Side-chain replacements in a minibinder against a ricin B lectin domain protein

The target was a ricin B lectin domain-containing protein from Collybiopsis confluens.

Target sequence: MTSQAYALPPGVYTIVQANNTTNQGVTDAAQGETLSFTSLNSTNGPNSPDQQWLINGSGVIRARESARFTYVNSYATRQNIRSGGPPGNRTEWIIGNITWNTAGYYTGSIRASEKTAGGRYFYWGNDLMLQDASTNWIFTPVAV

Starting binder sequence: MSKYFFKVIALFEVNGTLYAFEKLENGTVFVFPAVRTDKGYDPLPSKVKEFKNEKEALAYLEEIKRR

Predicted complex (target, then binder):
């Protein structure tokens, strides 16, 4: 069963591609480096804090392990999503098209608040690079 | 309306390093070294320390001060 949610509730989440069959989560990186995918724990054990993301309603997507903010160097297709670089680097993200699944997760898209010159948005793509078309992500709440 | 579930409750300088204390809505406190920026502060490379409450977080800070 699914239902439409107004917005992703502020909290801590794992983030997985919606079309992903390998259960790999978005994973933090060293300062200034690109995010990656690593396998989530498929048993009832805890996932590493570098796979857990603090998400708020003001556009923050921030790694639990490091407190670093996610960002891009520029708003263009194929720009890598990165973990915080020099002080002050962060991108304002908008998480939209949110639906709740009673199996215990949300789905939605992630985009930059900035638009292209043509009025289109930049979304998180399946390769963790910006693209000009949306794709779906799974946000699973993590107890803190 | 609350768009943030974490906020700064303290910034302390210990041995030349600034430490940020951020509190979640459930009372959990994150402590990490940081640097001040023109937009606030950003974490330095480290792993965040998590504490159940402010009392435990402050006890950790006091331990560091004594080193």
């Amino acid at each position: 069963m699914t239902s439409q949610a107004y917005a992703l509730p502020p909290g801590v989440y794992t983030i997985v591609q919606a079309n992903n069959t390998t259960n790999q989560g978005v994973t933090d990186a060293a300062q200034g480096e690109t995010l990656s995918f690593t396998s989530l724990n498929s048993t009832n054990g805890p996932n590493s804090p570098d796979q857990q993301w603090l998400i708020n309603g003001s556009g923050v997507i921030r790694a639990r392990e490091s407190a670093r903010f996610t960002y891009v160097n520029s708003y263009a297709t194929r720009q890598n999503i990165r973990s915080g670089g020099p002080p002050g680097n962060r991108t304002e993200w908008i998480i939209g098209n949110i639906t709740w699944n009673t199996a215990g997760y949300y789905t939605g898209s992630i985009r930059a608040s900035e638009k292209t010159a043509g009025g289109r948005y930049f979304y998180w793509g399946n390769d963790l690079m910006l693209q000009d078309a949306s794709t779906n992500w799974i946000f699973t709440p993590v107890a803190v | 309306m609350s768009k943030y579930f974490f906020k700064v409750i303290a910034l302390f300088e210990v041995n030349g390093t600034l430490y940020a204390f951020e509190k979640l809505e459930n009372g959990t406190v994150f402590v990490f070294p940081a640097v001040r920026t023109d937009k606030g502060y950003d974490p330095l490379p480290s792993k965040v320390k998590e504490f159940k409450n402010e009392k435990e977080a402050l006890a950790y800070l006091e331990e560091i001060k004594r080193r």

All structures and binding outcomes below were predicted by a model, not measured.

The first mutant combined K3N and L24I in the starting binder. Loop residue K3 had grazed target P10, and strand residue L24 had packed against target V144. Predicted binding improved, and the mutant became the reference, the design on which further replacements were made and judged. N3 lay near target N56 and S58, while I24 kept the V144 contact. Neither replacement could be credited alone.

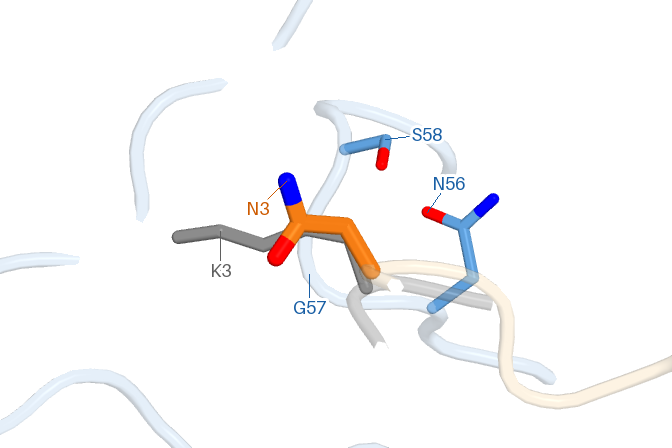
K3N beside target N56, G57 and S58, with the old side chain gray, the new one orange and target residues blue. Dashes in these pictures mark polar contacts in a single prediction; the text goes by what most predictions agree on, which may be fewer bonds.

The next mutant paired E22F with V48T. E22 had formed a salt bridge with target R62, and V48 had packed against target E65, S66 and A67, with a backbone hydrogen bond to E65. Computed binding fell sharply, and the model could not place the binder reliably. Losing the charge pair or making V48 more polar could each have contributed.

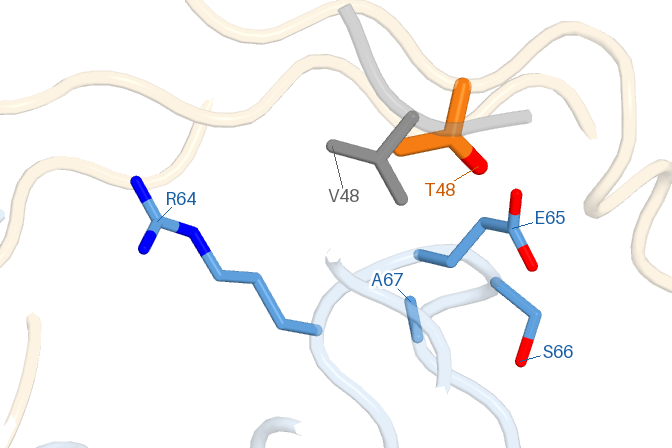
V48T overlaid on the reference pose, with target R64, E65, S66 and A67.

F30I replaced a strand residue that rested on target L54. It was predicted to be advantageous and became the reference. I30 only brushed target L54 and A67, but binder Y4 gained packing on target V60 and R90, while binder F5 left target P10, G11 and V12. The smaller side chain may have let the binder settle differently.

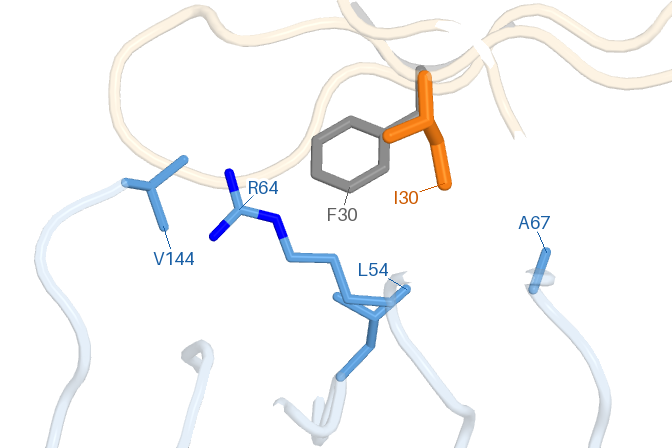
F30I with target L54, R64, A67 and V144.

Y4R and P45T were then introduced together in two binder loops. Y4 had packed against target V60, R90 and E92, hydrogen bonding to E92 and, through its backbone, to N56. P45 had only skimmed target Q31 and R68. The mutant was far less likely to bind, by the model, and had no dependable pose. Loss of either the aromatic ring or the rigid proline was a possible cause.

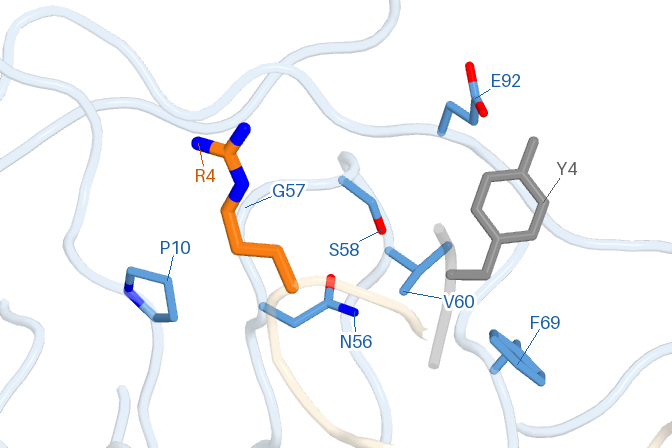
Y4R overlaid on the reference pose, with target residues including N56, V60 and E92.

E25D shortened an acidic loop residue that lay against target V144. Predicted binding was essentially unchanged, and the reference was kept. D25 still touched V144, and nearby contacts were both gained and lost, suggesting that the length of the acid mattered little.

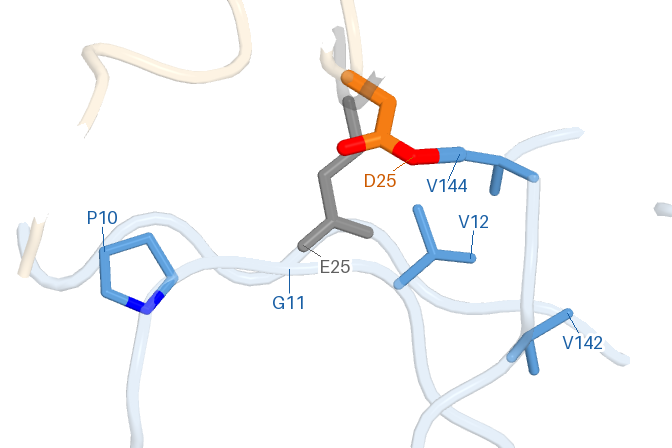
E25D with target P10, G11, V12, V142 and V144.

I24T altered the strand residue that packed on target V144. Computed binding went down steeply, leaving no credible bound arrangement. Threonine is branched like isoleucine but smaller and polar, so the site probably needed a larger hydrophobic side chain.

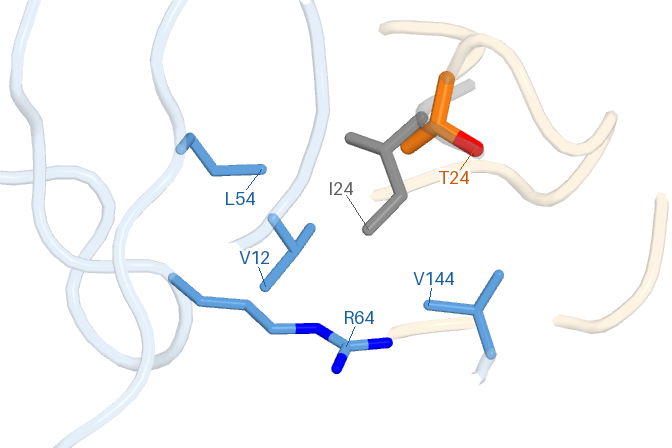
I24T with target V12, L54, R64 and V144.

Y4R was next made alone, removing the ring that lay against target V60, R90 and E92. The mutant was predicted to bind much worse. R4 made no consistent target contact, and the backbone hydrogen bonds from binder N3 and F5 to target N56 disappeared. Y4R was thus damaging without P45T, perhaps because arginine lost the ring's packing and brought positive charge near target R90.

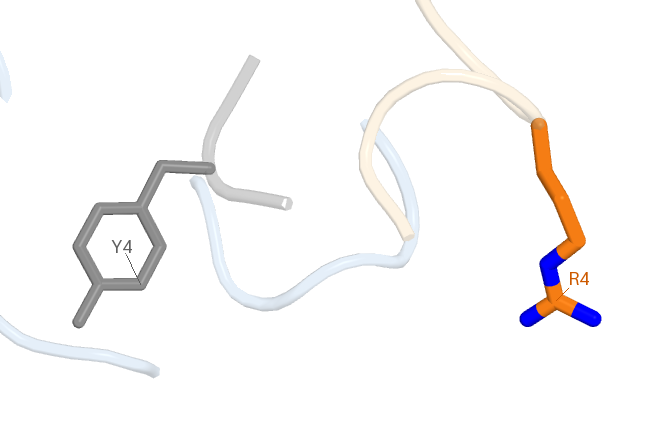
Y4R with the reference binder overlaid on the mutant's pose, and no target residue close enough to be drawn.

D42V replaced a strand aspartate that packed on target P87, hydrogen bonded to the G88 backbone and formed a salt bridge with R90. It was predicted to be severely damaging, and the binder's position became uncertain. Valine could supply neither polar interaction, which probably accounted for the loss.

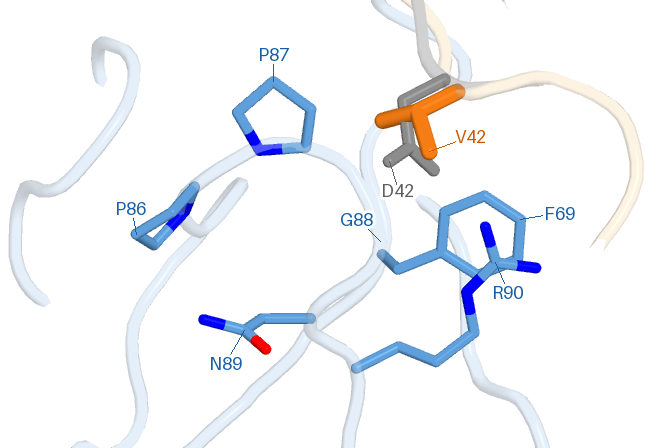
D42V overlaid on the reference pose, with target residues including P87, G88 and R90.

D42L put a longer hydrophobic residue at the same site beside target P87, G88 and R90. Predicted binding was again greatly reduced, without a reliable pose. Leucine resembles aspartate in shape, so the two mutants together pointed to a need for the carboxylate.

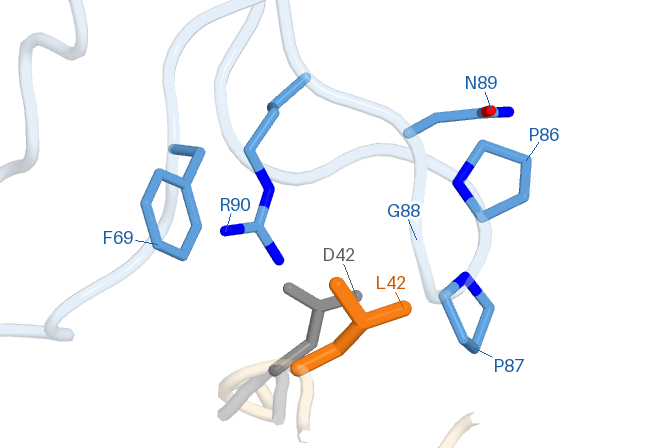
D42L overlaid on the reference pose, with target residues including P87, G88 and R90.

F6S changed a strand residue whose ring sat against target L54, I55 and N56. By the model, binding became far less likely, and no convincing complex formed. A small, polar serine presumably left this packing site unfilled.

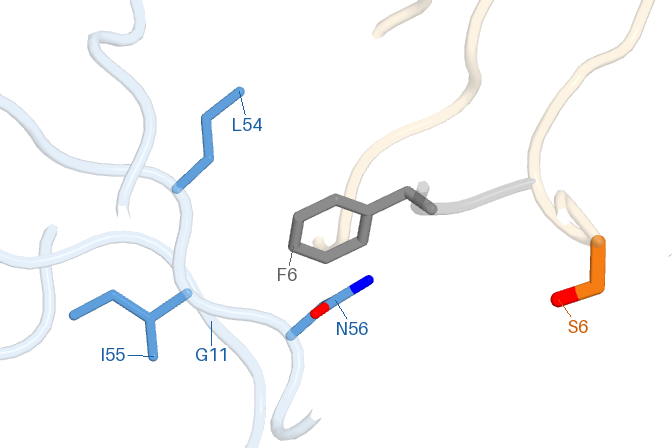
F6S overlaid on the reference pose, with target G11, L54, I55 and N56.

K39Q neutralized a loop lysine that only lightly touched target G88 and R90. Computed binding dropped a long way. Q39 made the same faint contacts, although backbone hydrogen bonds from binder N3 to target S58 and binder F5 to target N56 were lost. The local contacts did not explain so large an effect.

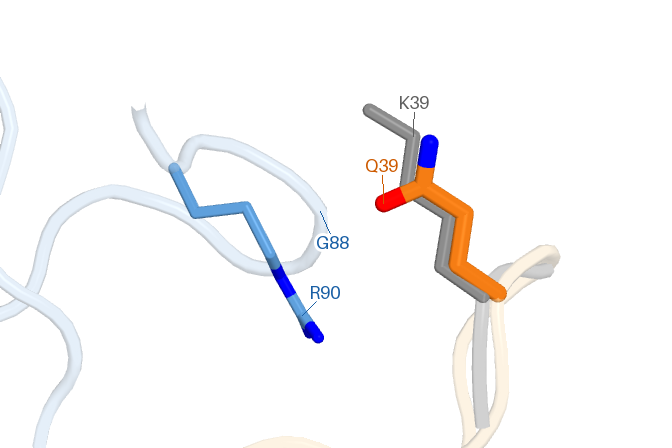
K39Q with target G88 and R90.

K39H placed a ring at that position, on the edge of target G88 and R90. This mutant was also predicted to bind far worse. H39 packed on G88, but binder E25 and T28 lost target V144, and binder F5 lost its hydrogen bond to target N56. Closer local packing evidently did not make up for the lysine.

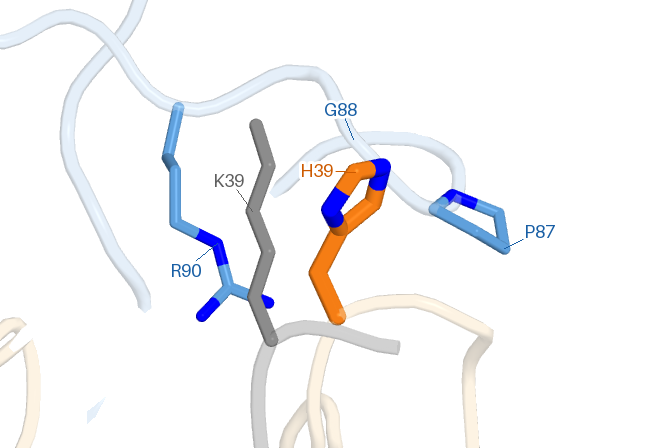
K39H with target P87, G88 and R90.

E25G removed the loop side chain that lay against target V144. Computed binding went up, and the mutant became the reference. G25 scarcely reached V144, but binder I24 gained packing on target L54 and R64, and binder F5 on target G11, while some contacts of binder N3 and Y4 were lost. Since aspartate had made little difference, the gain may have come from removing the charge or from glycine's backbone freedom.

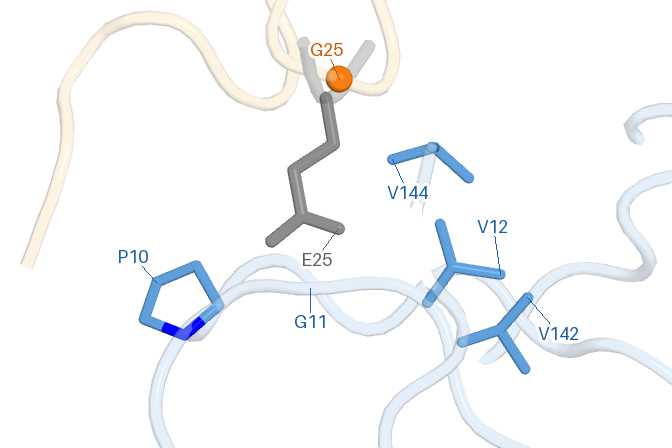
E25G with target P10, G11, V12, V142 and V144.

N26F changed the adjacent loop residue, which made only glancing contact with target V144. The mutant was predicted to bind better and was adopted as the reference. F26 remained just as peripheral, and the contacts offered no explanation for the gain.

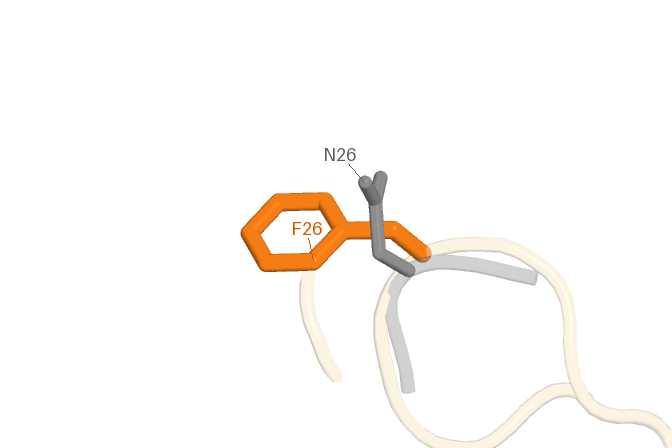
N26F, with no target residue close enough to be drawn.

K39V replaced the lysine, which in this reference hydrogen bonded to the backbone of target G88 and packed on R90. Predicted binding was strongly reduced. V39 only grazed R90, and packing of binder D42 on target F69 and binder P45 on target Q31 was lost. Together with the glutamine and histidine mutants, this suggested that lysine's reach or charge mattered.

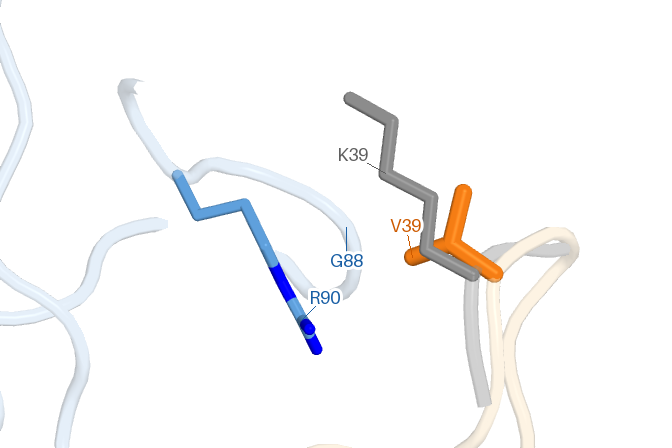
K39V with target G88 and R90.

I24L was combined with R36K. I24 had packed against target L54 and R64, whereas strand residue R36 had no persistent target contact. The mutant was predicted to bind worse and was not kept. L24 retained L54 but exchanged R64 for V144, and K36 stayed clear of the target. A preference for isoleucine's shape would also fit the first mutant, but neither comparison isolated it.

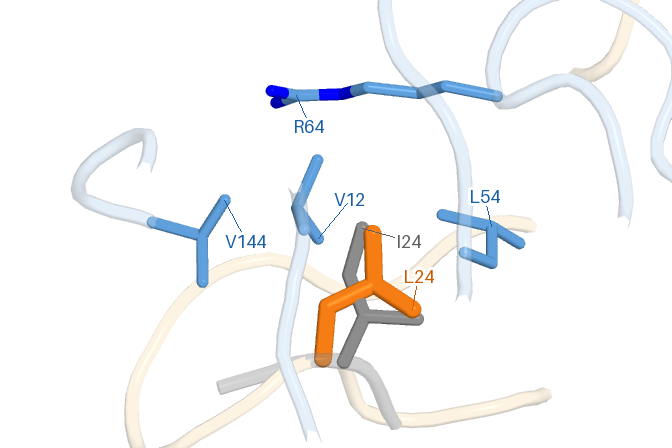
I24L with target V12, L54, R64 and V144.

The best design carried K3N, L24I, E25G, N26F and F30I. It was predicted to bind far better than the starting binder, with a confidently modelled interface.

Final binder sequence: MSNYFFKVIALFEVNGTLYAFEKIGFGTVIVFPAVRTDKGYDPLPSKVKEFKNEKEALAYLEEIKRR

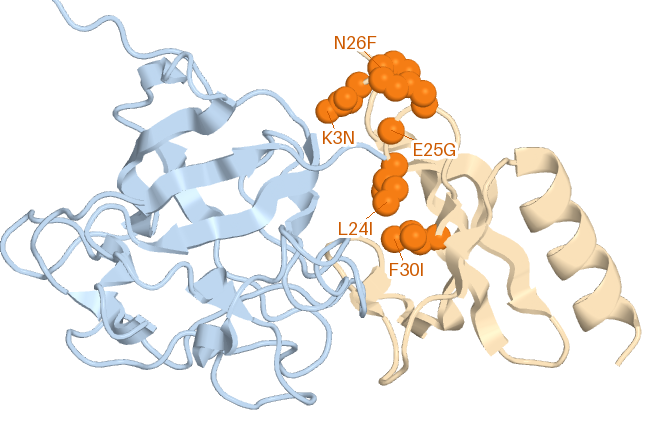
The final complex, with the target pale blue, the binder pale orange and side chains that differ from the start as orange spheres.

Overall, the predictions favored a binder with hydrophobic packing around target G11 and L54, supplied by F5, F6 and I24, and polar anchors at target G88 and R90, supplied by D42 and K39. Tyrosine was preferred to arginine at binder position 4, although it was not among the final contacts. The modelled interface also held salt bridges from binder E22 to target R62 and binder E50 to target R64, and a backbone pairing of binder V48 with target E65, none tested individually. At the binder's margins, the model preferred G25, F26 and the smaller I30. It disfavored small polar residues at positions 6 and 24, aliphatic residues at 42, and every tested substitute for K39.